Engineer: The site on this HPt domain-containing protein from Halobacteriovorax is mostly helical, with acids and lysines scattered among aromatic and aliphatic side chains. How does an antibody Fv cover the greasy parts while accommodating the charges?

The target is MLSFDKEKLNGYFSDETEILCELIDDFFSELPSMLAPIKDSIEKADMGGLQISAHTLKGAVSNFFPPDCVEHSYELEKIGKSGVFDLNLASEHYQKLEAALQILEGELKEFSKELSG

The starting design is VH: QVQLVESGGGLVQPGGSLRLSCAASGLTFSDYSMNWVRQAPGKGLEWVSVIYTNGRTKYADSVKGRFTISRHNSKNTLYLEMNSLRPEDTAVYYCARNDPGSYHYMDVWGQGTTVTVSS VL: DIQLTQSPSSLSASVGDRVTITCQASQDITYLLNWYQQKPGKAPKLLIYDAIDLETGVPSRFSASGSGTDFTFTISSLQPEDIATYYCQHGRLKYGGGSTFGGGTKVEIK

Structure prediction before any mutation:
Amino acid sequence: MLSFDKEKLNGYFSDETEILCELIDDFFSELPSMLAPIKDSIEKADMGGLQISAHTLKGAVSNFFPPDCVEHSYELEKIGKSGVFDLNLASEHYQKLEAALQILEGELKEFSKELSG
Amino acid sequence: QVQLVESGGGLVQPGGSLRLSCAASGLTFSDYSMNWVRQAPGKGLEWVSVIYTNGRTKYADSVKGRFTISRHNSKNTLYLEMNSLRPEDTAVYYCARNDPGSYHYMDVWGQGTTVTVSS
Amino acid sequence: DIQLTQSPSSLSASVGDRVTITCQASQDITYLLNWYQQKPGKAPKLLIYDAIDLETGVPSRFSASGSGTDFTFTISSLQPEDIATYYCQHGRLKYGGGSTFGGGTKVEIK
């Protein structure tokens, strides 16, 4: 099963498939620059930085309706907002987020090919 | 202290033109998508237009072809050029920025500028 | 395009009452629903984002719930300063399109 809701995404952008394909390309090209500050904030116990950077990734990935990516980025945002550093919990959600994003990338790139063809 | 201040509203005859400005301060303006939202007297909020950080624009159907949103990032200013104005364009016009993280809600609003299009 | 249907269009309640406003989306929008307060003669103010999260400085008597198509906004104990019109709003993220507001709910004190 896909890690995003394909029919919802297609319905949302039905008359704007070129824009959707551009969003997919842009998101994954920008993804390293969105992940780096999350990782850096966890390493430095920077809770304000974690909140802001996780919020940014959550917002950007939400365009694609991917429940797992949204869940893990939201958990990182909440950890940052709480101001209470839990390295193990933050590292766990970060690792799951990376894994979920890798799966999503493969799926969305295949979907983008379908939209183009 | 982020501030958005609209200006350029006024009284215009139908068919006329106006350009609204929104001066932004306290932010890195180029990092934000910016919106115009209007409210006719006694009515609800109506989204008008957005300009994204990459320069792409979107318009409500009611204003397509008549209104142009633009921005000048080095001046921290958002614009709305309104042409072929109609009485139904009478409203308070607000500028509003999207949240820098998620882009789907408007976290800071200006106080509005009033446009009156007399029939 | 997403349509938002807000109910009721107006209500009157007493100080201390629990007030509930609903917003229904024309299709599943997950958590991408926000709530704004507009006091008479003032600009709108964001109260709640991402369906449930309070904006900084918003009193805890304001809350919201829901996901998908059905969303609820609640004032647990209405105060005189809460006289306002409340709007739900959905916007697509980065490059994806415009924004949609509900029709608004005018809240008055009896």

Analyst: Every structure and outcome here is a computed prediction, and no affinity is measured. HC and LC mark the binder's heavy and light chains, each numbered sequentially, and residues without a chain label are the target's.

At the start, HC R56 and HC K58 in CDR-H2 pair with E22 and E16, while CDR-H3 hydrogen-bonds to H55. The LC loops stretch across K8, Y12, F65, K58 and Y74.

Engineer: Take LC Y95->E, in CDR-L3, where the tyrosine rests against L23. Is complex formation favoured or disfavoured?

Analyst: Neither, in the prediction, so the starting design remains the working design. The glutamate gives up the L23 contact and makes a backbone hydrogen bond to E16, which may offset the loss.

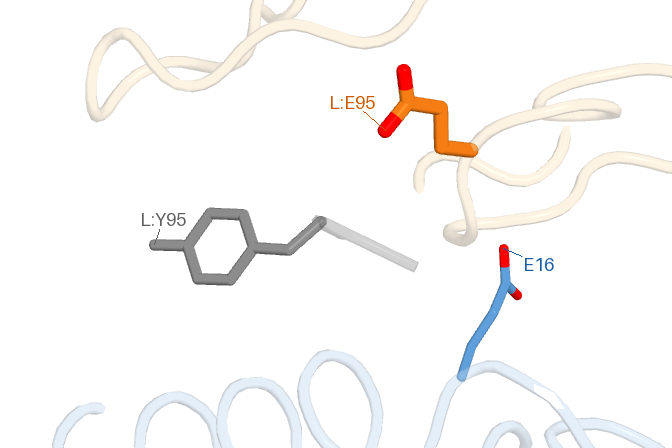
LC Y95->E near E16, with the old binder laid onto the new pose, the old side chain gray, the new one orange and target residues blue. Dashes in these pictures mark polar contacts in a single prediction; the text counts only contacts that most of the models share.

Engineer: LC T30, in CDR-L1, lies against F65. Does LC T30->D give better affinity than the working design has?

Analyst: Yes, predicted affinity improves, and the mutation is carried forward. The aspartate still lies against F65, and LC Y95 gains a hydrogen bond to D26. An acid may also suit the positive charge of nearby K8.

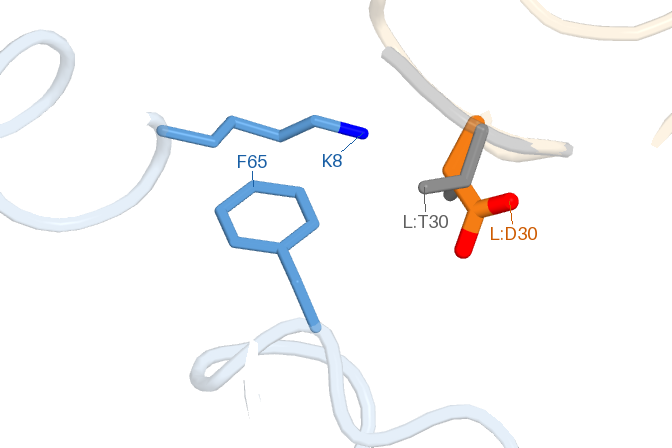
LC T30->D with target residues K8 and F65.

Engineer: HC H104, in CDR-H3, only grazes G59. Is the HC H104->T mutant a stronger or weaker binder?

Analyst: It is predicted to be about on par, so the histidine stays. Threonine makes no lasting contact. LC R92 gains a hydrogen bond to Y12 while LC Y95 loses its bond to D26, perhaps an even trade.

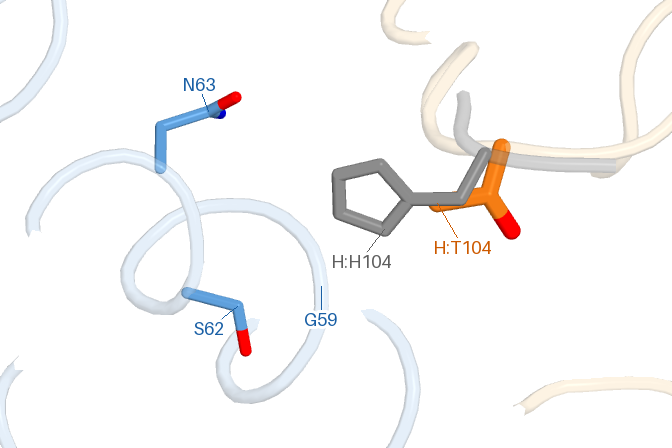
HC H104->T with target residues G59, S62 and N63.

Engineer: The framework residue LC Y49 packs against H55. Might the LC Y49->D mutant bind more poorly?

Analyst: Yes, poorer binding is expected. The short aspartate hardly reaches H55, and its neighbours suffer too. HC D99 loses its hydrogen bond to H55, HC Y105 its packing there, and LC D50 its salt bridge with K58. The ring probably helps organise this whole cluster.

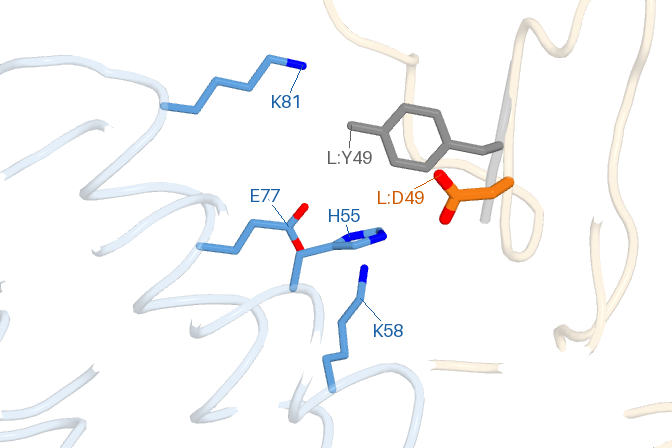
LC Y49->D with target residues H55, K58, E77 and K81.

Engineer: Suppose LC Y49->K replaces that same ring beside H55. Does the binder become poorer?

Analyst: Yes, far poorer in the prediction, so the tyrosine stays. Lysine does lie against H55, yet the HC D99 hydrogen bond disappears again, and LC Y31 loses contact with V70. With either charge doing worse, the position seems to need a neutral, flat side chain.

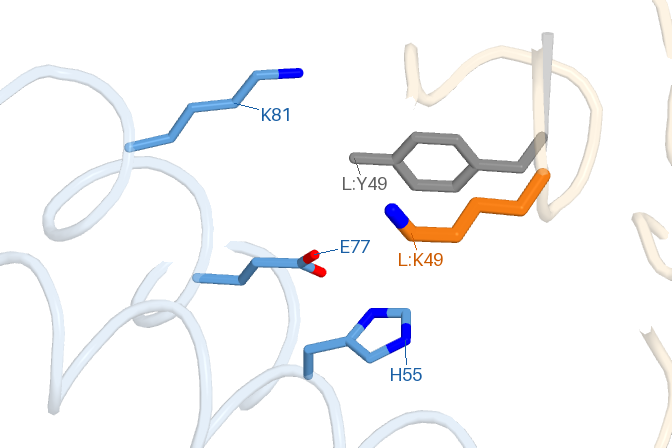
LC Y49->K with target residues H55, E77 and K81.

Engineer: LC L93, in CDR-L3, sits against N63. Does LC L93->M favour or disfavour the complex?

Analyst: Predicted complex formation is unaffected, and leucine is retained. Methionine just brushes L23 and N63. One medium-sized hydrophobic side chain can apparently stand in for another here.

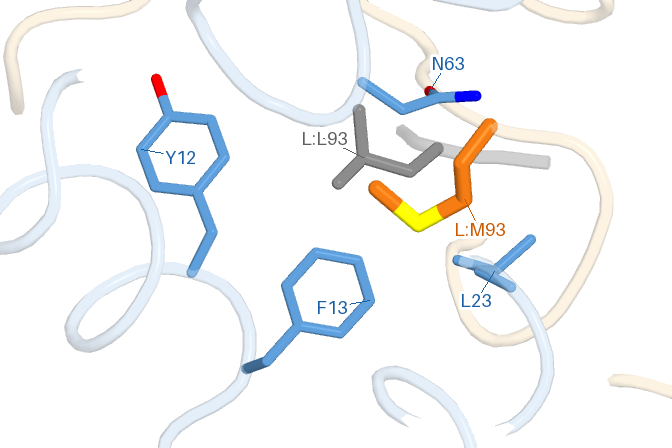
LC L93->M with target residues Y12, F13, L23 and N63.

Engineer: LC Y31, in CDR-L1, packs against K58, S62 and V70 and hydrogen-bonds to S62. Does LC Y31->L improve affinity?

Analyst: No, computed affinity is poorer, and the mutant is dropped. Leucine holds no steady contact, and HC Y105 stops packing against H55. HC N54 and LC Y49 gain hydrogen bonds to E22 and E77, and LC L32 meets F65, but these do not compensate. Leucine probably lacks the reach and broad face needed to cover this patch.

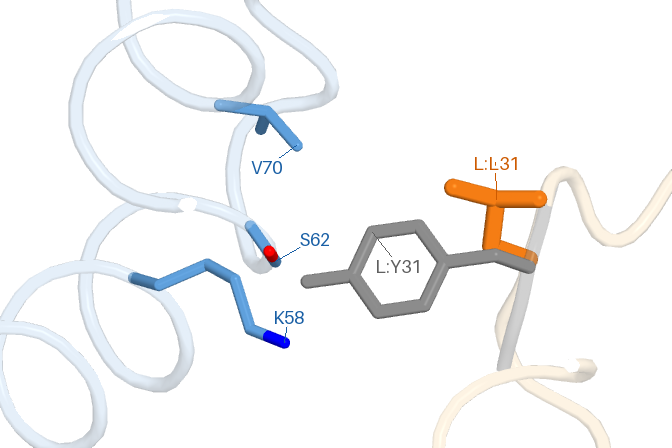
LC Y31->L with target residues K58, S62 and V70.

Engineer: LC D53, in CDR-L2, both hydrogen-bonds to Y74 and packs against it. Is the LC D53->I mutant stronger or weaker?

Analyst: It is modelled as weaker, so the aspartate stays. Isoleucine keeps the packing but cannot make the hydrogen bond. That loss, perhaps with the loss of an acid near K58 and K81, seems to outweigh new packing of HC D99 against H55 and a hydrogen bond from LC Y49 to E77.

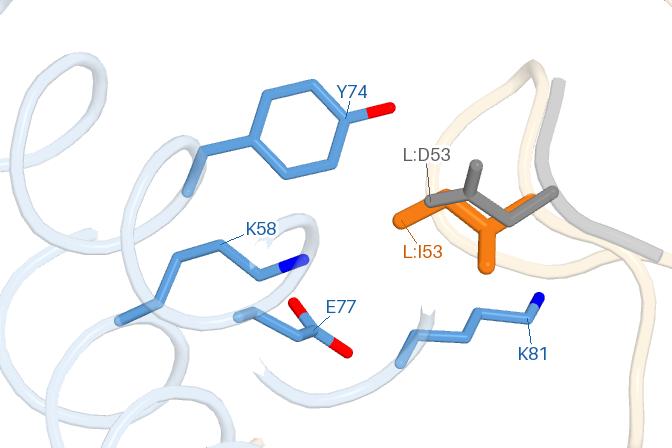
LC D53->I with target residues K58, Y74, E77 and K81.

Engineer: HC Y103, in CDR-H3, has no persistent contact with the target. Might HC Y103->P be expected to weaken binding?

Analyst: No, predicted binding is similar, and the working design is unchanged. Proline makes no lasting contact either. It restricts the backbone, but the loop seems to tolerate that here.

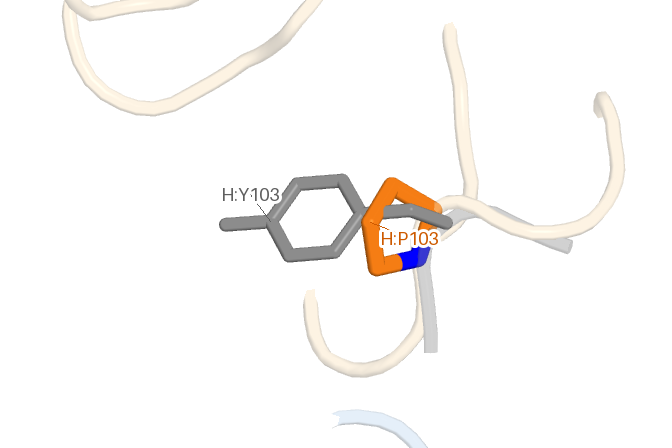
HC Y103->P, with no target residue close enough to be drawn.

Engineer: LC L54, in CDR-L2, hydrogen-bonds to K81 through its backbone. Suppose LC L54->F is present. Is the binder poorer?

Analyst: Yes, it is predicted to be poorer, so leucine stays. The K81 bond survives, and HC G101 even gains a backbone-to-backbone hydrogen bond with A60. The contacts do not explain the decline.

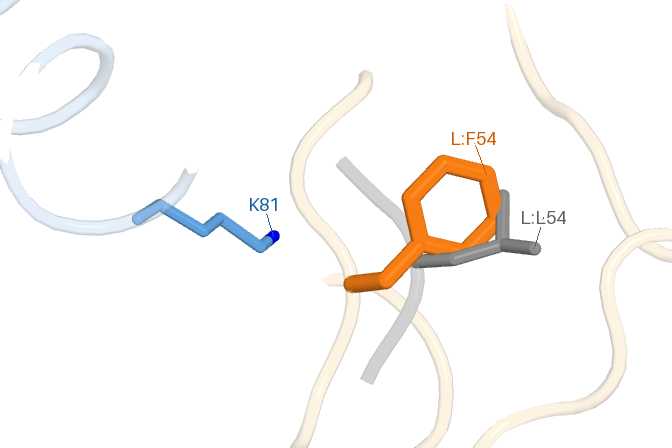
LC L54->F with target residue K81.

Engineer: In the working design, LC Y95 packs against L23 and D26 and hydrogen-bonds to D26. Is the complex favoured or disfavoured by LC Y95->D?

Analyst: Neither, by prediction, and the tyrosine is retained. Aspartate only skims I19 and L23. Since glutamate is tolerated too, the tyrosine's contacts probably contribute less than their appearance suggests.

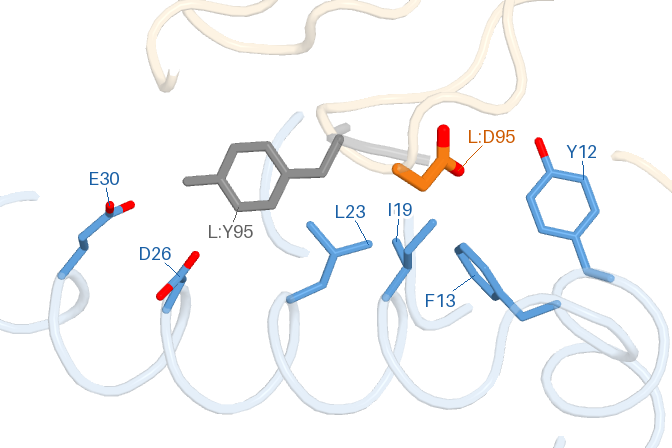
LC Y95->D with target residues Y12, F13, I19, L23, D26 and E30.

Engineer: LC G91, in CDR-L3, makes glancing contact with Y12. Does LC G91->F give better affinity?

Analyst: No, predicted affinity falls, and glycine stays. The added ring finds no stable contact on the target, although HC H104 now packs against G59. The loop may need glycine's small size or backbone freedom.

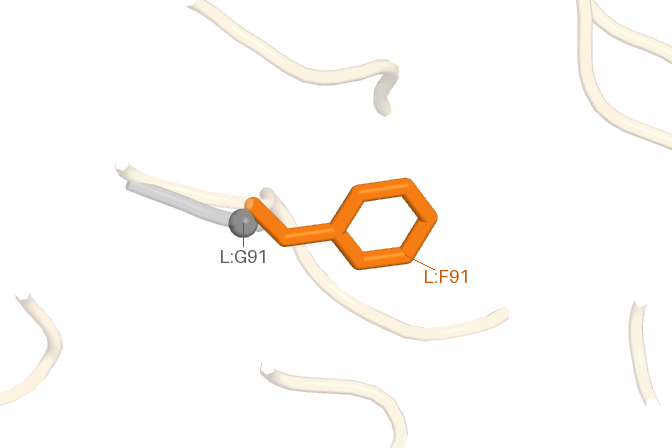
LC G91->F, with no target residue close enough to be drawn.

Engineer: LC I52, in CDR-L2, lightly brushes Y74. Is the LC I52->V mutant a stronger or weaker binder?

Analyst: Stronger, in the prediction, and it becomes the working design. Valine keeps the branched shape with one carbon fewer and touches Y74 just as lightly. Nothing in the contacts accounts for the gain.

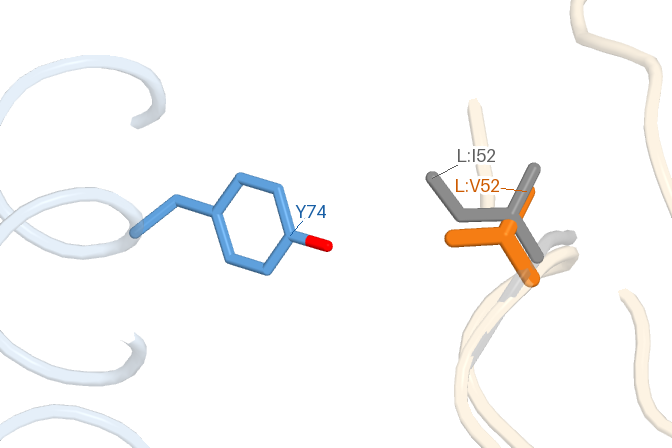
LC I52->V with target residue Y74.

Engineer: LC R92, in CDR-L3, packs against Y12 and forms a salt bridge with E16. Might the LC R92->G mutant bind more poorly?

Analyst: No, it is expected to bind better, and the mutation is carried forward. Glycine loses the salt bridge and scarcely meets Y12. The hydrogen bonds from LC Y31 to the K58 backbone and from the LC L54 backbone to K81 also go.

In exchange, LC L93 packs against F65, HC R56 packs against I19, and HC H104 hydrogen-bonds to the G59 backbone. Removing the long side chain may let the loops settle more snugly, and E16 still has HC K58 as a partner.

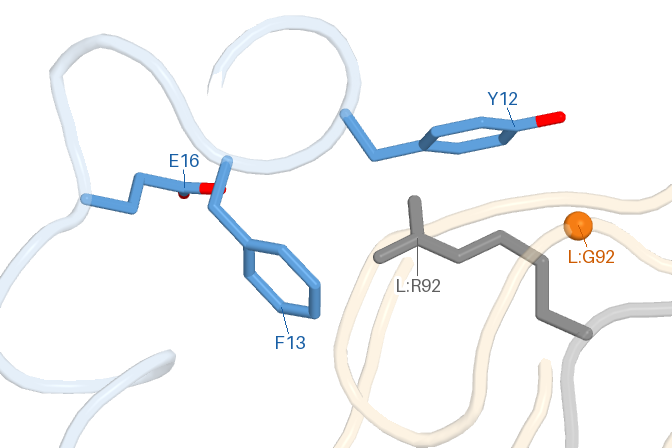
LC R92->G with target residues Y12, F13 and E16.

Engineer: LC Y31 now lies against K58 and V70 and hydrogen-bonds to S62. Suppose LC Y31->F is present. Does the binder become poorer?

Analyst: No, it is predicted to be about as good, and the working design keeps tyrosine. Phenylalanine packs against K58, S62 and V70 without the hydrogen bond. Set beside the leucine mutant, this suggests that the ring matters more than the hydroxyl.

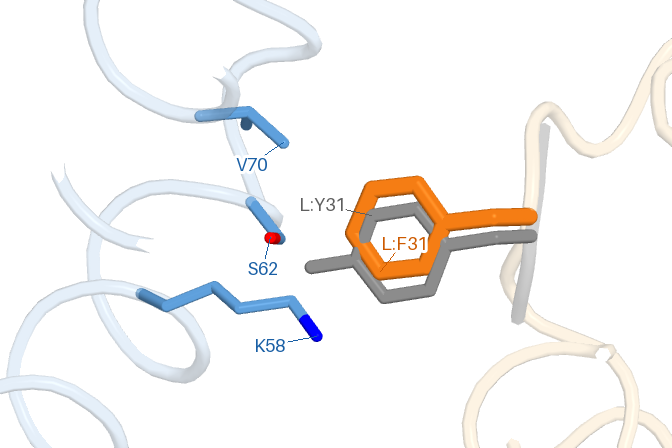
LC Y31->F with target residues K58, S62 and V70.

Engineer: HC G101, in CDR-H3, grazes T56, G59 and A60. Is complex formation favoured or disfavoured by HC G101->R?

Analyst: It is strongly disfavoured in the prediction, and glycine stays. The mutant has no reliable modelled pose, so its contacts cannot be read. Plausibly the loop passes too close to these small helix residues to leave room for arginine.

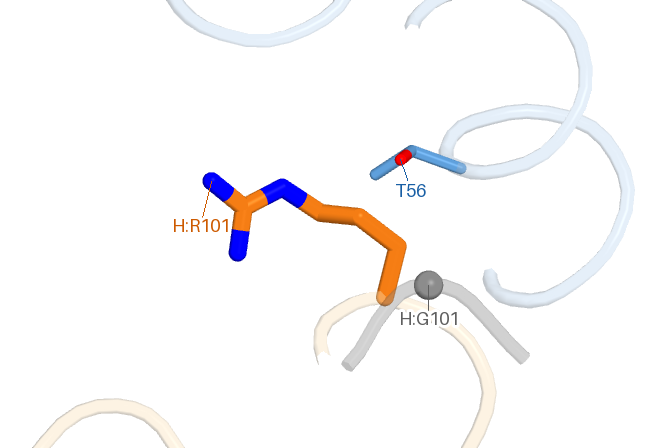
HC G101->R near target residue T56, with the mutant laid onto the earlier design's pose.

Engineer: Which design comes out best overall?

Analyst: The one carrying LC T30->D, LC I52->V and LC R92->G. It is predicted to bind far better than the start, with a confidently modelled interface in which LC D30 forms a salt bridge with K8.

Its sequence is VH: QVQLVESGGGLVQPGGSLRLSCAASGLTFSDYSMNWVRQAPGKGLEWVSVIYTNGRTKYADSVKGRFTISRHNSKNTLYLEMNSLRPEDTAVYYCARNDPGSYHYMDVWGQGTTVTVSS VL: DIQLTQSPSSLSASVGDRVTITCQASQDIDYLLNWYQQKPGKAPKLLIYDAVDLETGVPSRFSASGSGTDFTFTISSLQPEDIATYYCQHGGLKYGGGSTFGGGTKVEIK

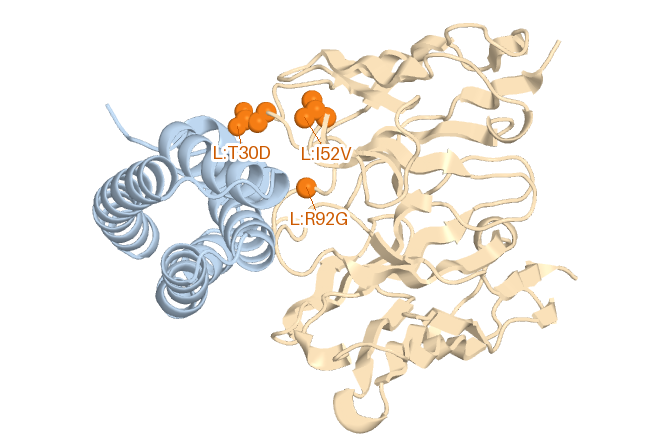
The whole final complex, with the target pale blue, the binder pale orange and side chains that differ from the start as orange spheres.

Engineer: What does this target want from a binder?

Analyst: The predictions favour aromatic rings on its helical face, with tyrosine at LC 49 against H55 and tyrosine or phenylalanine at LC 31 over K58, S62 and V70. They favour aspartate at LC 30 near K8 and at LC 53, where it hydrogen-bonds to Y74. Valine suits LC 52, and glycine suits LC 91, LC 92 and HC 101.

The modelled interface also rests on HC D99 and HC Y105 at H55, LC H90 at Y12, and LC L93 against Y12, F13, N63 and F65. HC R56, HC K58, LC D28 and LC D50 supply opposite charges for E22, E16, K8 and K58, though none of these four is varied here. LC 95, HC 103 and HC 104 tolerate the replacements tried, and LC 93 accepts methionine.

The predictions argue against a charge at LC 49, leucine at LC 31, isoleucine at LC 53, and added bulk at LC 54, LC 91 or HC 101. They also caution against keeping a side chain solely for its salt bridge, since the overall fit can improve without it.